The target was a thioredoxin family protein from Nitrospira sp., possibly a single domain of it.

Target sequence: MRRVDFYVHSGCLSEKSILSLAVEVLKLDPTWTVTVHQLAEPDIERQGFAVLPAIVINGRTVATGVPNKEWLLRKMGEWTQLNQ

Starting antibody Fv, numbered sequentially along each chain: VH: QVQLQQSDAELVKPGASVKISCKASGYTFTDYEMHWAKQKPEQGLEWIGYIDPEENEIKYNEKFKGKATLTADKSSSTAYMQLNSLTSEDSAVYFCKRHSGDHWGQGTTLTVSS VL: DIQMTQSPASLSVSVGETVTITCRASENIHGFIAWYQQKQGKSPQLLVYAADFLADGVPSRFSGSGSGTQYSLKINSLQSEDFGSYYCQHELNFPWTFGGGTRLEIK

A model of the two together, with the target as the first chain:
Amino acid sequence: MRRVDFYVHSGCLSEKSILSLAVEVLKLDPTWTVTVHQLAEPDIERQGFAVLPAIVINGRTVATGVPNKEWLLRKMGEWTQLNQ
Amino acid sequence: QVQLQQSDAELVKPGASVKISCKASGYTFTDYEMHWAKQKPEQGLEWIGYIDPEENEIKYNEKFKGKATLTADKSSSTAYMQLNSLTSEDSAVYFCKRHSGDHWGQGTTLTVSS
Amino acid sequence: DIQMTQSPASLSVSVGETVTITCRASENIHGFIAWYQQKQGKSPQLLVYAADFLADGVPSRFSGSGSGTQYSLKINSLQSEDFGSYYCQHELNFPWTFGGGTRLEIK
Repeated sequence: MRRVDFYVHSGCLSEKSILSLAVEVLKLDPTWTVTVHQLAEPDIERQGFAVLPAIVINGRTVATGVPNKEWLLRKMGEWTQLNQ
Repeated sequence: QVQLQQSDAELVKPGASVKISCKASGYTFTDYEMHWAKQKPEQGLEWIGYIDPEENEIKYNEKFKGKATLTADKSSSTAYMQLNSLTSEDSAVYFCKRHSGDHWGQGTTLTVSS
Repeated sequence: DIQMTQSPASLSVSVGETVTITCRASENIHGFIAWYQQKQGKSPQLLVYAADFLADGVPSRFSGSGSGTQYSLKINSLQSEDFGSYYCQHELNFPWTFGGGTRLEIK
């Protein structure tokens, strides 16, 4: 599967950084489906995230916080190679 | 090369159900989501939802919950969309799409007529 | 849900002219917008993604631009094969929603 999900608390300081990272990822590798989840407090509790922002590759959390772009692209690339 | 071959056009009566198929070839079916869209003439496109055929994870547009049911058969590399309780509002062309790489099926025309 | 308002609904132009189609999103979509071309009786095909990146094989006379809630598709020096319908779509989150479309016709 080629899906990356970005979860962020709506209105938090990291929101702009996460949105920028997500659109850059989409631009650099359009073979992936990129989705951003801007969560309010009730949704955060329902989703069960202990720490936001969170980045999920194919259902598996790979980072919390705002990671380095090149690191994230490498993680996505590792996933692609494993699923070929 | 990636191909998505959809089932033939359907003409059905109100209240019936139909199941539209989308057979994938040229790639590993379970590595990619399959998305579905509806297009009515002069009204444009609506996204219905997707299915992850590996994990059988499904996401619906709320507008289509209860109307559409998405399934997939790994052994035949085929995705399905069942539409229930058909009305004239369901008359449209339906597309399957592998969003990754922008691959579309040819469309399946559904006509609901009394 | 994010609503996409596309304009104009139709446009009659001559080959060689420059065309601009616009979409306004009801909320900031942060560049998560795609543009599709659809010929009569065919499936849509991706032209532009991430607001301003051309899909593979798309001629450079197509360009996308915009930010926030305002986005545009521009076609320079229109060719006869460019006639058809155009749709914008946001893809920030689900549900993905489309603009109402623009039918581009030869004058």

All structures and outcomes here were computed from predicted complexes, and none was measured.

## Trial 1: light-chain A50

Light-chain A50G, in CDR-L2, was predicted to be damaging. The alanine had rested against the target's helical residues L26 and K27, and with glycine the complex could not be placed reliably. Losing the methyl group may have removed a small but useful hydrophobic contact and loosened the loop. The starting design remained the running best.

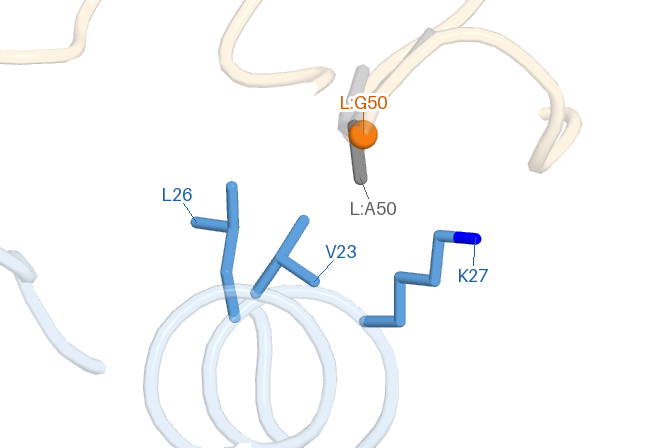
Light-chain A50G near target V23, L26 and K27, with the old side chain in gray, the new one in orange and target residues in blue. In every panel, a dashed line is a polar contact in that particular model; the text counts only contacts that most of the models share.

## Trial 2: light-chain F94

Light-chain F94P, in CDR-L3, was predicted to be tolerated, with about the same affinity. Phenylalanine had lain against T35 on a target strand, whereas proline made no lasting contact. The ring's contact therefore seemed to contribute little. With no gain, the change was not kept.

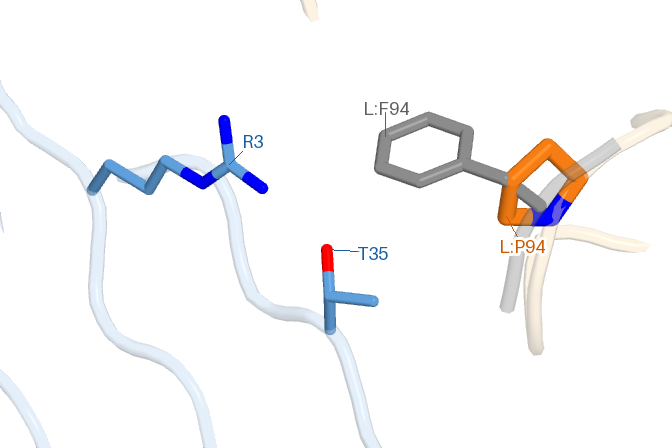
Light-chain F94P beside target R3 and T35.

## Trial 3: light-chain N93 and F94

Combining light-chain N93H and F94Y in CDR-L3 lowered predicted affinity. N93 had only grazed target T35, V36 and Q38, and F94 had leaned on T35. The variant had no dependable binding position, so its contacts could not be read. Both replacements were larger and may have crowded the strand, but their effects could not be separated. Neither was kept.

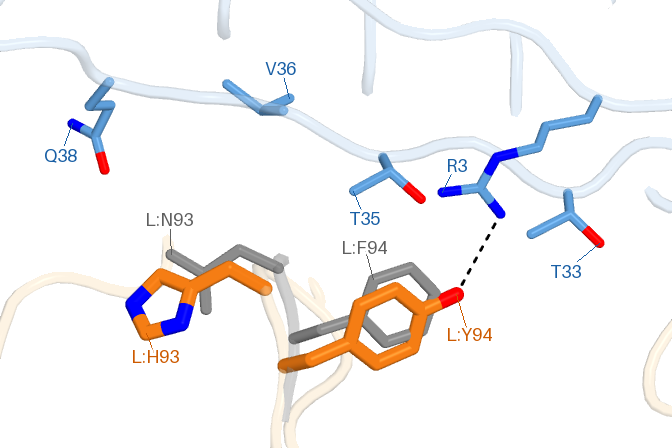
Light-chain F94Y and N93H with target R3, T33, T35, V36 and Q38.

## Trial 4: light-chain I29 and F53

Light-chain I29V in CDR-L1 and F53Y in CDR-L2 were together predicted to be advantageous. Neither isoleucine nor valine at position 29 made steady contact with the target. At position 53, tyrosine lay against target K27 as phenylalanine had. An aromatic ring suits the long hydrocarbon stem of lysine, and a hydroxyl may sit well near its charged tip, but these contacts did not explain the gain. Both changes entered the running best.

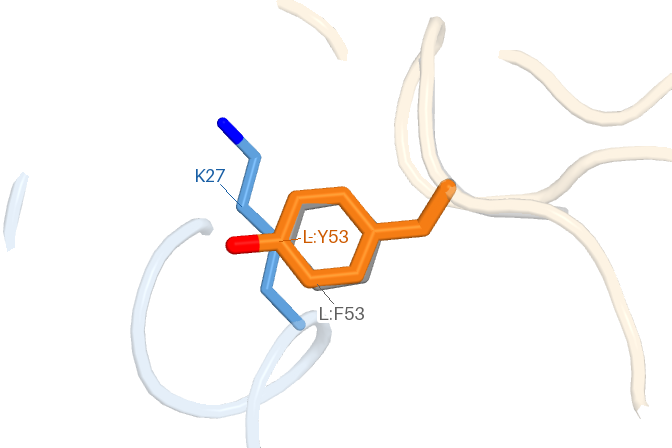
Light-chain F53Y next to target K27.

## Trial 5: heavy-chain E33, light-chain Y49 and L92

Heavy-chain E33F, light-chain Y49M and light-chain L92Y were jointly predicted to destabilize the complex severely. In CDR-H1, E33 had touched target M1 and formed a salt bridge with target R3. The framework residue Y49 had covered target K27 and P30 and hydrogen-bonded to the K27 backbone. In CDR-L3, L92 had met target V36 through both side-chain contact and a backbone hydrogen bond.

The variant's placement was uncertain. Phenylalanine could not replace the charge, nor methionine the hydroxyl, and tyrosine added bulk beside the strand, so any of the changes could have contributed. All were dropped.

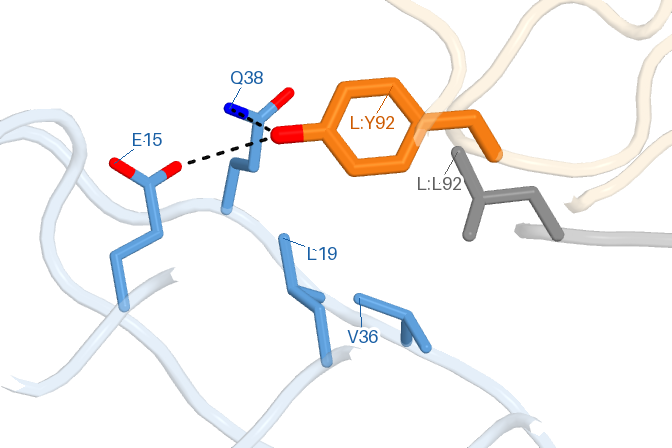
Light-chain L92Y among target E15, L19, V36 and Q38.

## Trial 6: heavy-chain D52 and light-chain A50

With heavy-chain D52V and light-chain A50D, predicted affinity was far lower. Heavy-chain D52, in CDR-H2, had contacted target M1, and A50 had sat against target L26 and K27. No trustworthy arrangement of the complex emerged. Aspartate may have been poorly suited to the nonpolar surface of L26, even with a lysine nearby. That would fit the glycine result at light-chain position 50, although D52V could also have been responsible. The pair was discarded.

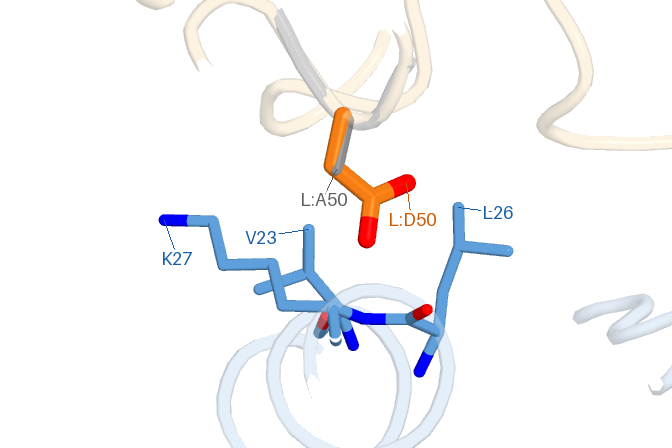
Light-chain A50D near target V23, L26 and K27, with the variant overlaid on the earlier design's pose.

## Trial 7: heavy-chain S100, light-chain I33 and E91

Heavy-chain S100G, light-chain I33L and light-chain E91T were predicted to stabilize the complex as a set. In CDR-H3, S100 had contacted target T31 and hydrogen-bonded to its backbone, while glycine only brushed P30 and T31. Light-chain position 33, in CDR-L1, stayed out of steady contact, and position 91, in CDR-L3, remained at the fringe of target V34.

Elsewhere, heavy-chain E33 and H99 gained contact with target T33, with E33 also forming a hydrogen bond to it. Heavy-chain D31 lost a backbone hydrogen bond to target M1. The benefit may have come from a small resettling of the interface, and no single change could be credited. All three were carried forward.

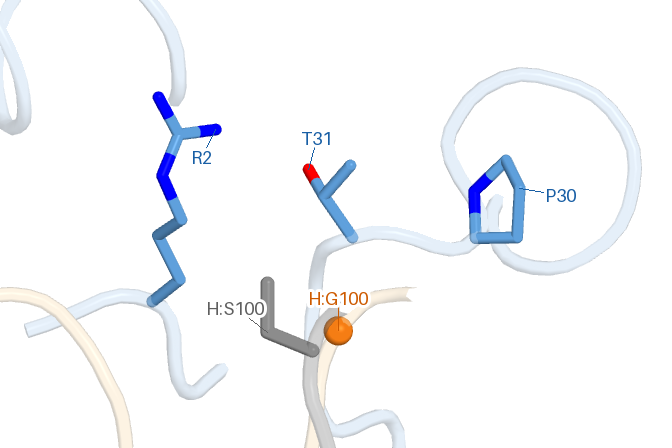
Heavy-chain S100G with target R2, P30 and T31.

## Trial 8: light-chain L92

On its own, light-chain L92D was predicted to be highly damaging. Leucine had nestled against target V36 while their backbones shared a hydrogen bond. Aspartate lost both interactions and only skimmed V36 and Q38. A charged group was probably a poor partner for valine, and the snug leucine may have helped hold the backbones together. The running best kept leucine.

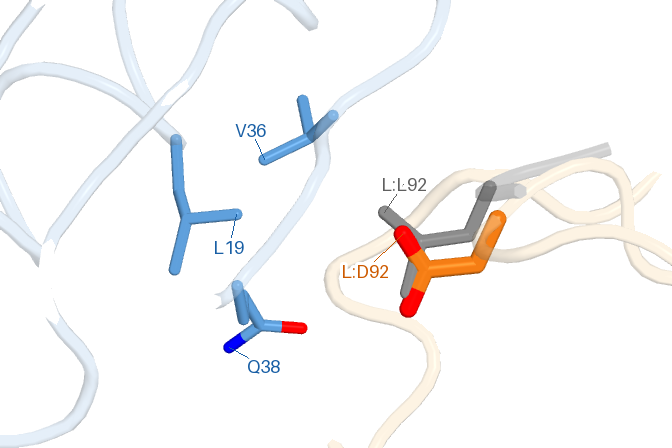
Light-chain L92D facing target L19, V36 and Q38.

## Trial 9: heavy-chain Y32

Heavy-chain Y32H, in CDR-H1, left predicted affinity essentially unchanged. Tyrosine had both lain against target R2 and hydrogen-bonded to it, and histidine kept only the close contact. A flat ring beside the arginine appeared to be enough, with the hydrogen bond adding little. Tyrosine was retained.

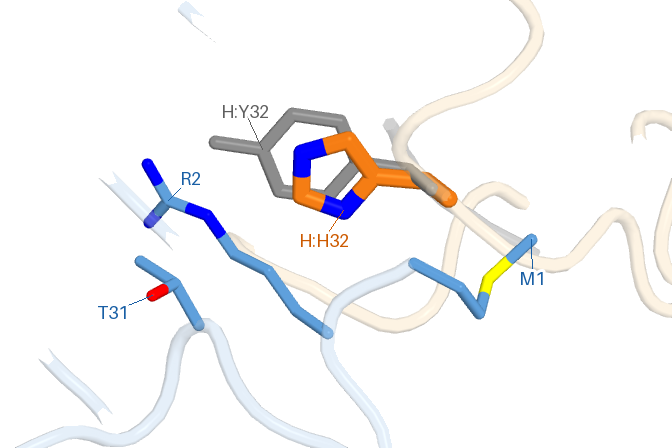
Heavy-chain Y32H beside target M1, R2 and T31.

## Trial 10: heavy-chain T30 and D31, light-chain L92

Heavy-chain T30V and D31S, made with light-chain L92F, were predicted to destabilize the complex greatly. The CDR-H1 changes altered little locally: position 30 still grazed target M1, and position 31 kept its backbone hydrogen bond to target R2. Heavy-chain E54 gained a hydrogen bond to the M1 backbone.

Light-chain F92 reached target L19 and Q38 as well as V36, but lost leucine's backbone hydrogen bond to V36. Light-chain F32 also lost touch with V36, and F94 with target T35. The larger ring may have pushed the light chain off the strand, although this trial did not isolate it. None of the changes was kept.

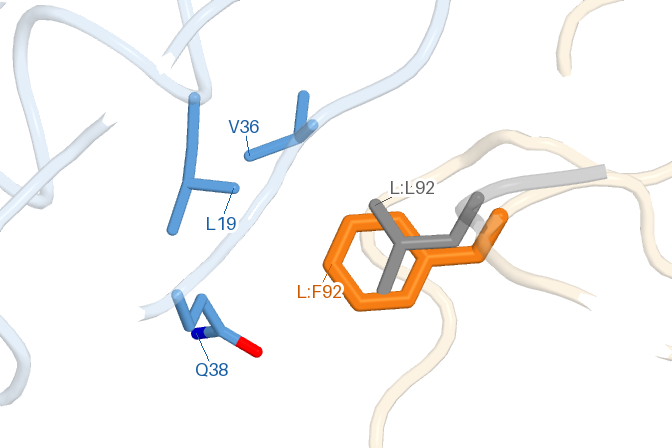
Light-chain L92F with target L19, V36 and Q38.

## Trial 11: light-chain Y49, D52 and F94

Predicted affinity was much lower with light-chain Y49M, D52A and F94N. Methionine stayed against target P30 but gave up tyrosine's contact and hydrogen bond with K27. Alanine removed the salt bridge from CDR-L2 to the same lysine, and asparagine no longer reached target T35.

Light-chain A50 also lost contact with target L26, and hydrogen bonds from heavy-chain E33 to target T33 and heavy-chain Y50 to target R3 disappeared. New ones from heavy-chain E54 and G101 to the target backbone at M1 and P30 did not compensate. Since the T35 contact had been dispensable with proline, the weakened hold on K27 seemed the likelier cause. The set was rejected.

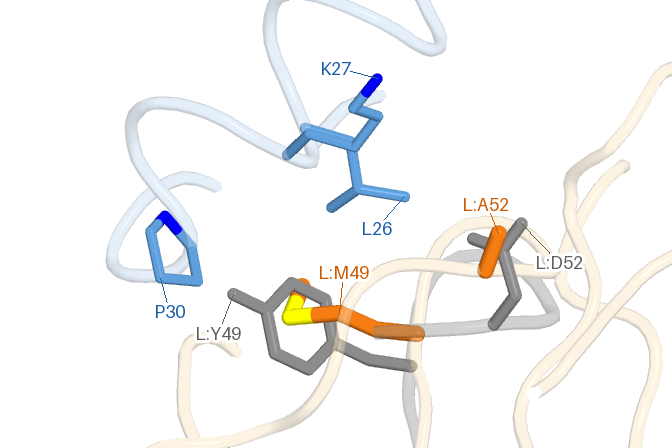
Light-chain Y49M and D52A around target L26, K27 and P30.

## Trial 12: heavy-chain Y50

Heavy-chain Y50Q, in CDR-H2, was predicted to be damaging. Tyrosine had hydrogen-bonded to target R3, but the shorter, more flexible glutamine made no consistent contact. Heavy-chain Y32 also lost its hydrogen bond to target R2, and light-chain L92 lost both its interactions with target V36. These wider losses suggested that Y50 helped set the orientation of the whole Fv. It stayed in the running best.

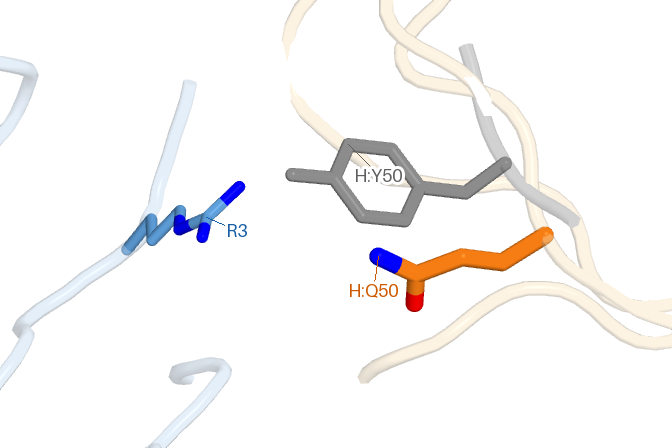
Heavy-chain Y50Q near target R3.

## Trial 13: heavy-chain H99

Heavy-chain H99A, in CDR-H3, raised predicted affinity. Histidine had pressed against target T33 and hydrogen-bonded to it, whereas alanine hardly reached it. Heavy-chain E33 lost its T33 contacts too. In exchange, heavy-chain G101 formed a backbone hydrogen bond with target P30, and light-chain Y49 gained contact with target L26. Removing the ring may have let the Fv settle closer to the target's helix and the following loop. The change joined the running best.

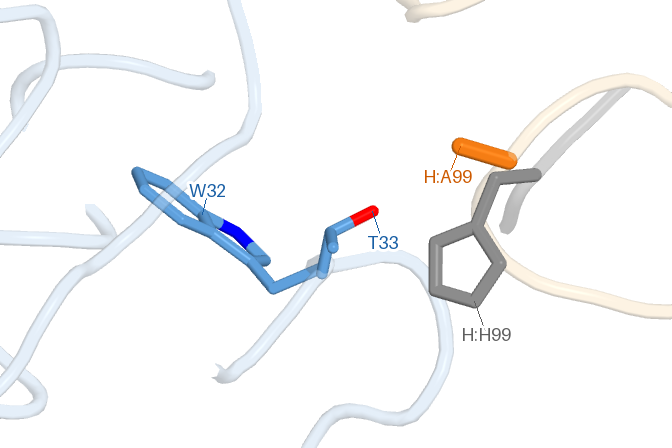
Heavy-chain H99A beside target W32 and T33.

## Trial 14: heavy-chain G100 and G101

Heavy-chain G100N and G101Y were together predicted to destabilize the complex. G100 had lightly touched target P30, T31 and T33, while asparagine brushed only P30. Tyrosine at position 101 reached target L26, but the backbone hydrogen bond to P30 was gone, as was the contact between light-chain Y49 and L26. The added bulk in CDR-H3 seemed to displace existing interactions. Both glycines were retained.

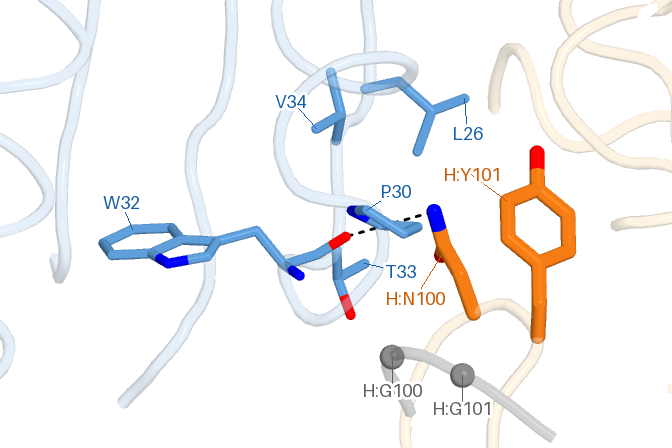
Heavy-chain G100N and G101Y with target L26, P30, W32, T33 and V34, showing the old binder overlaid on the new pose.

## Trial 15: heavy-chain E33, light-chain F32 and D52

The combination of heavy-chain E33R with light-chain F32P and D52L was predicted to be severely damaging. E33 and D52 had formed salt bridges with target R3 and K27, respectively. F32, in CDR-L1, had filled a hydrophobic patch spanning the target's helix and strand at A22, V23, L26, V34 and V36.

The variant could not be positioned with confidence. Arginine would be expected to repel R3, leucine could not pair with the charge of K27, and proline could hardly fill the patch. Their separate effects remained unknown, and all were dropped.

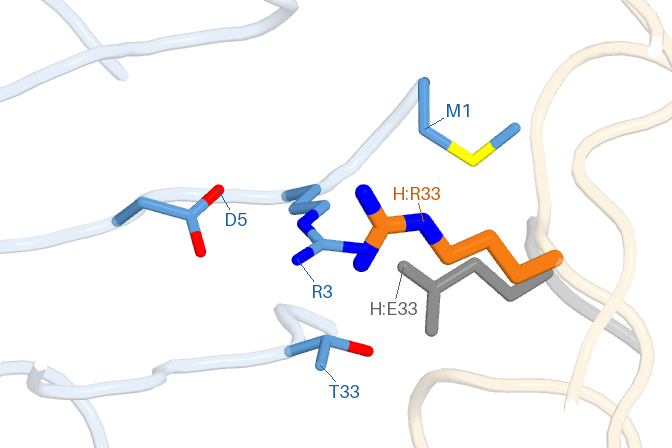
Heavy-chain E33R near target M1, R3, D5 and T33, with the variant overlaid on the earlier design's pose.

## Trial 16: light-chain F94

Light-chain F94L was predicted to be tolerated, neither helping nor hurting appreciably. Leucine did not maintain phenylalanine's contact with target T35. As with proline, losing that contact seemed to cost little. The running best was unchanged.

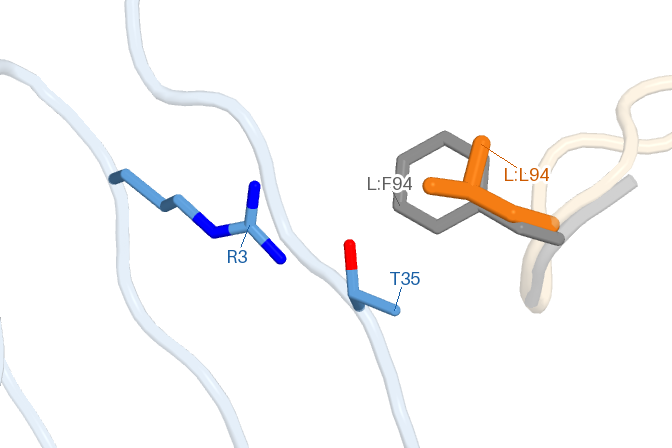
Light-chain F94L beside target R3 and T35.

## The overall best and what the target favored

The overall best came from trial 13 and carried heavy-chain H99A and S100G with light-chain I29V, I33L, F53Y and E91T. Its interface was modelled with confidence, and its predicted affinity was far higher than that of the starting design.

Final sequence: VH: QVQLQQSDAELVKPGASVKISCKASGYTFTDYEMHWAKQKPEQGLEWIGYIDPEENEIKYNEKFKGKATLTADKSSSTAYMQLNSLTSEDSAVYFCKRAGGDHWGQGTTLTVSS VL: DIQMTQSPASLSVSVGETVTITCRASENVHGFLAWYQQKQGKSPQLLVYAADYLADGVPSRFSGSGSGTQYSLKINSLQSEDFGSYYCQHTLNFPWTFGGGTRLEIK

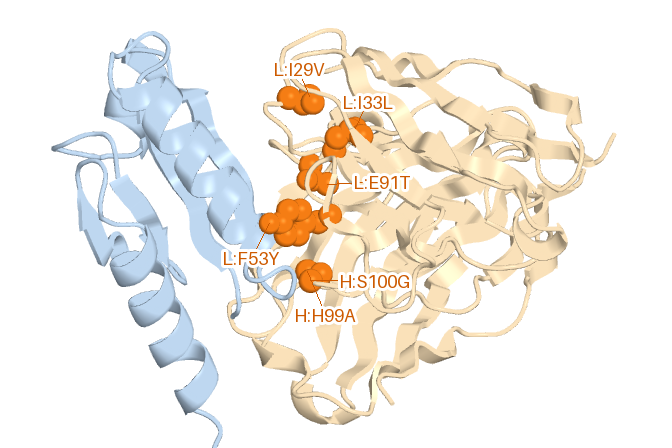
The whole final complex, with the target in pale blue, the binder in pale orange and side chains that differ from the start as orange spheres.

The predictions favored a light chain that covered the target's hydrophobic patch and held K27. Light-chain F32 supplied an aromatic ring for the patch, and A50 a small nonpolar side chain beside target L26. Aromatic Y49 and Y53 and acidic D52 surrounded the lysine. Leucine at light-chain position 92 suited target V36 and preserved the backbone pairing, while position 94 accepted proline or leucine.

On the heavy chain, the predictions favored Y50 and acidic E33 facing target R3, a ring at position 32 beside target R2, and small residues at positions 99 to 101 that allowed a close approach to target P30.

They argued against glycine at light-chain position 50, aspartate at light-chain position 92 and glutamine at heavy-chain position 50. Evidence from combined changes also counted against aromatic rings at light-chain position 92, added bulk in CDR-H3, and removing light-chain F32, light-chain Y49 or the acidic partners of target R3 and K27.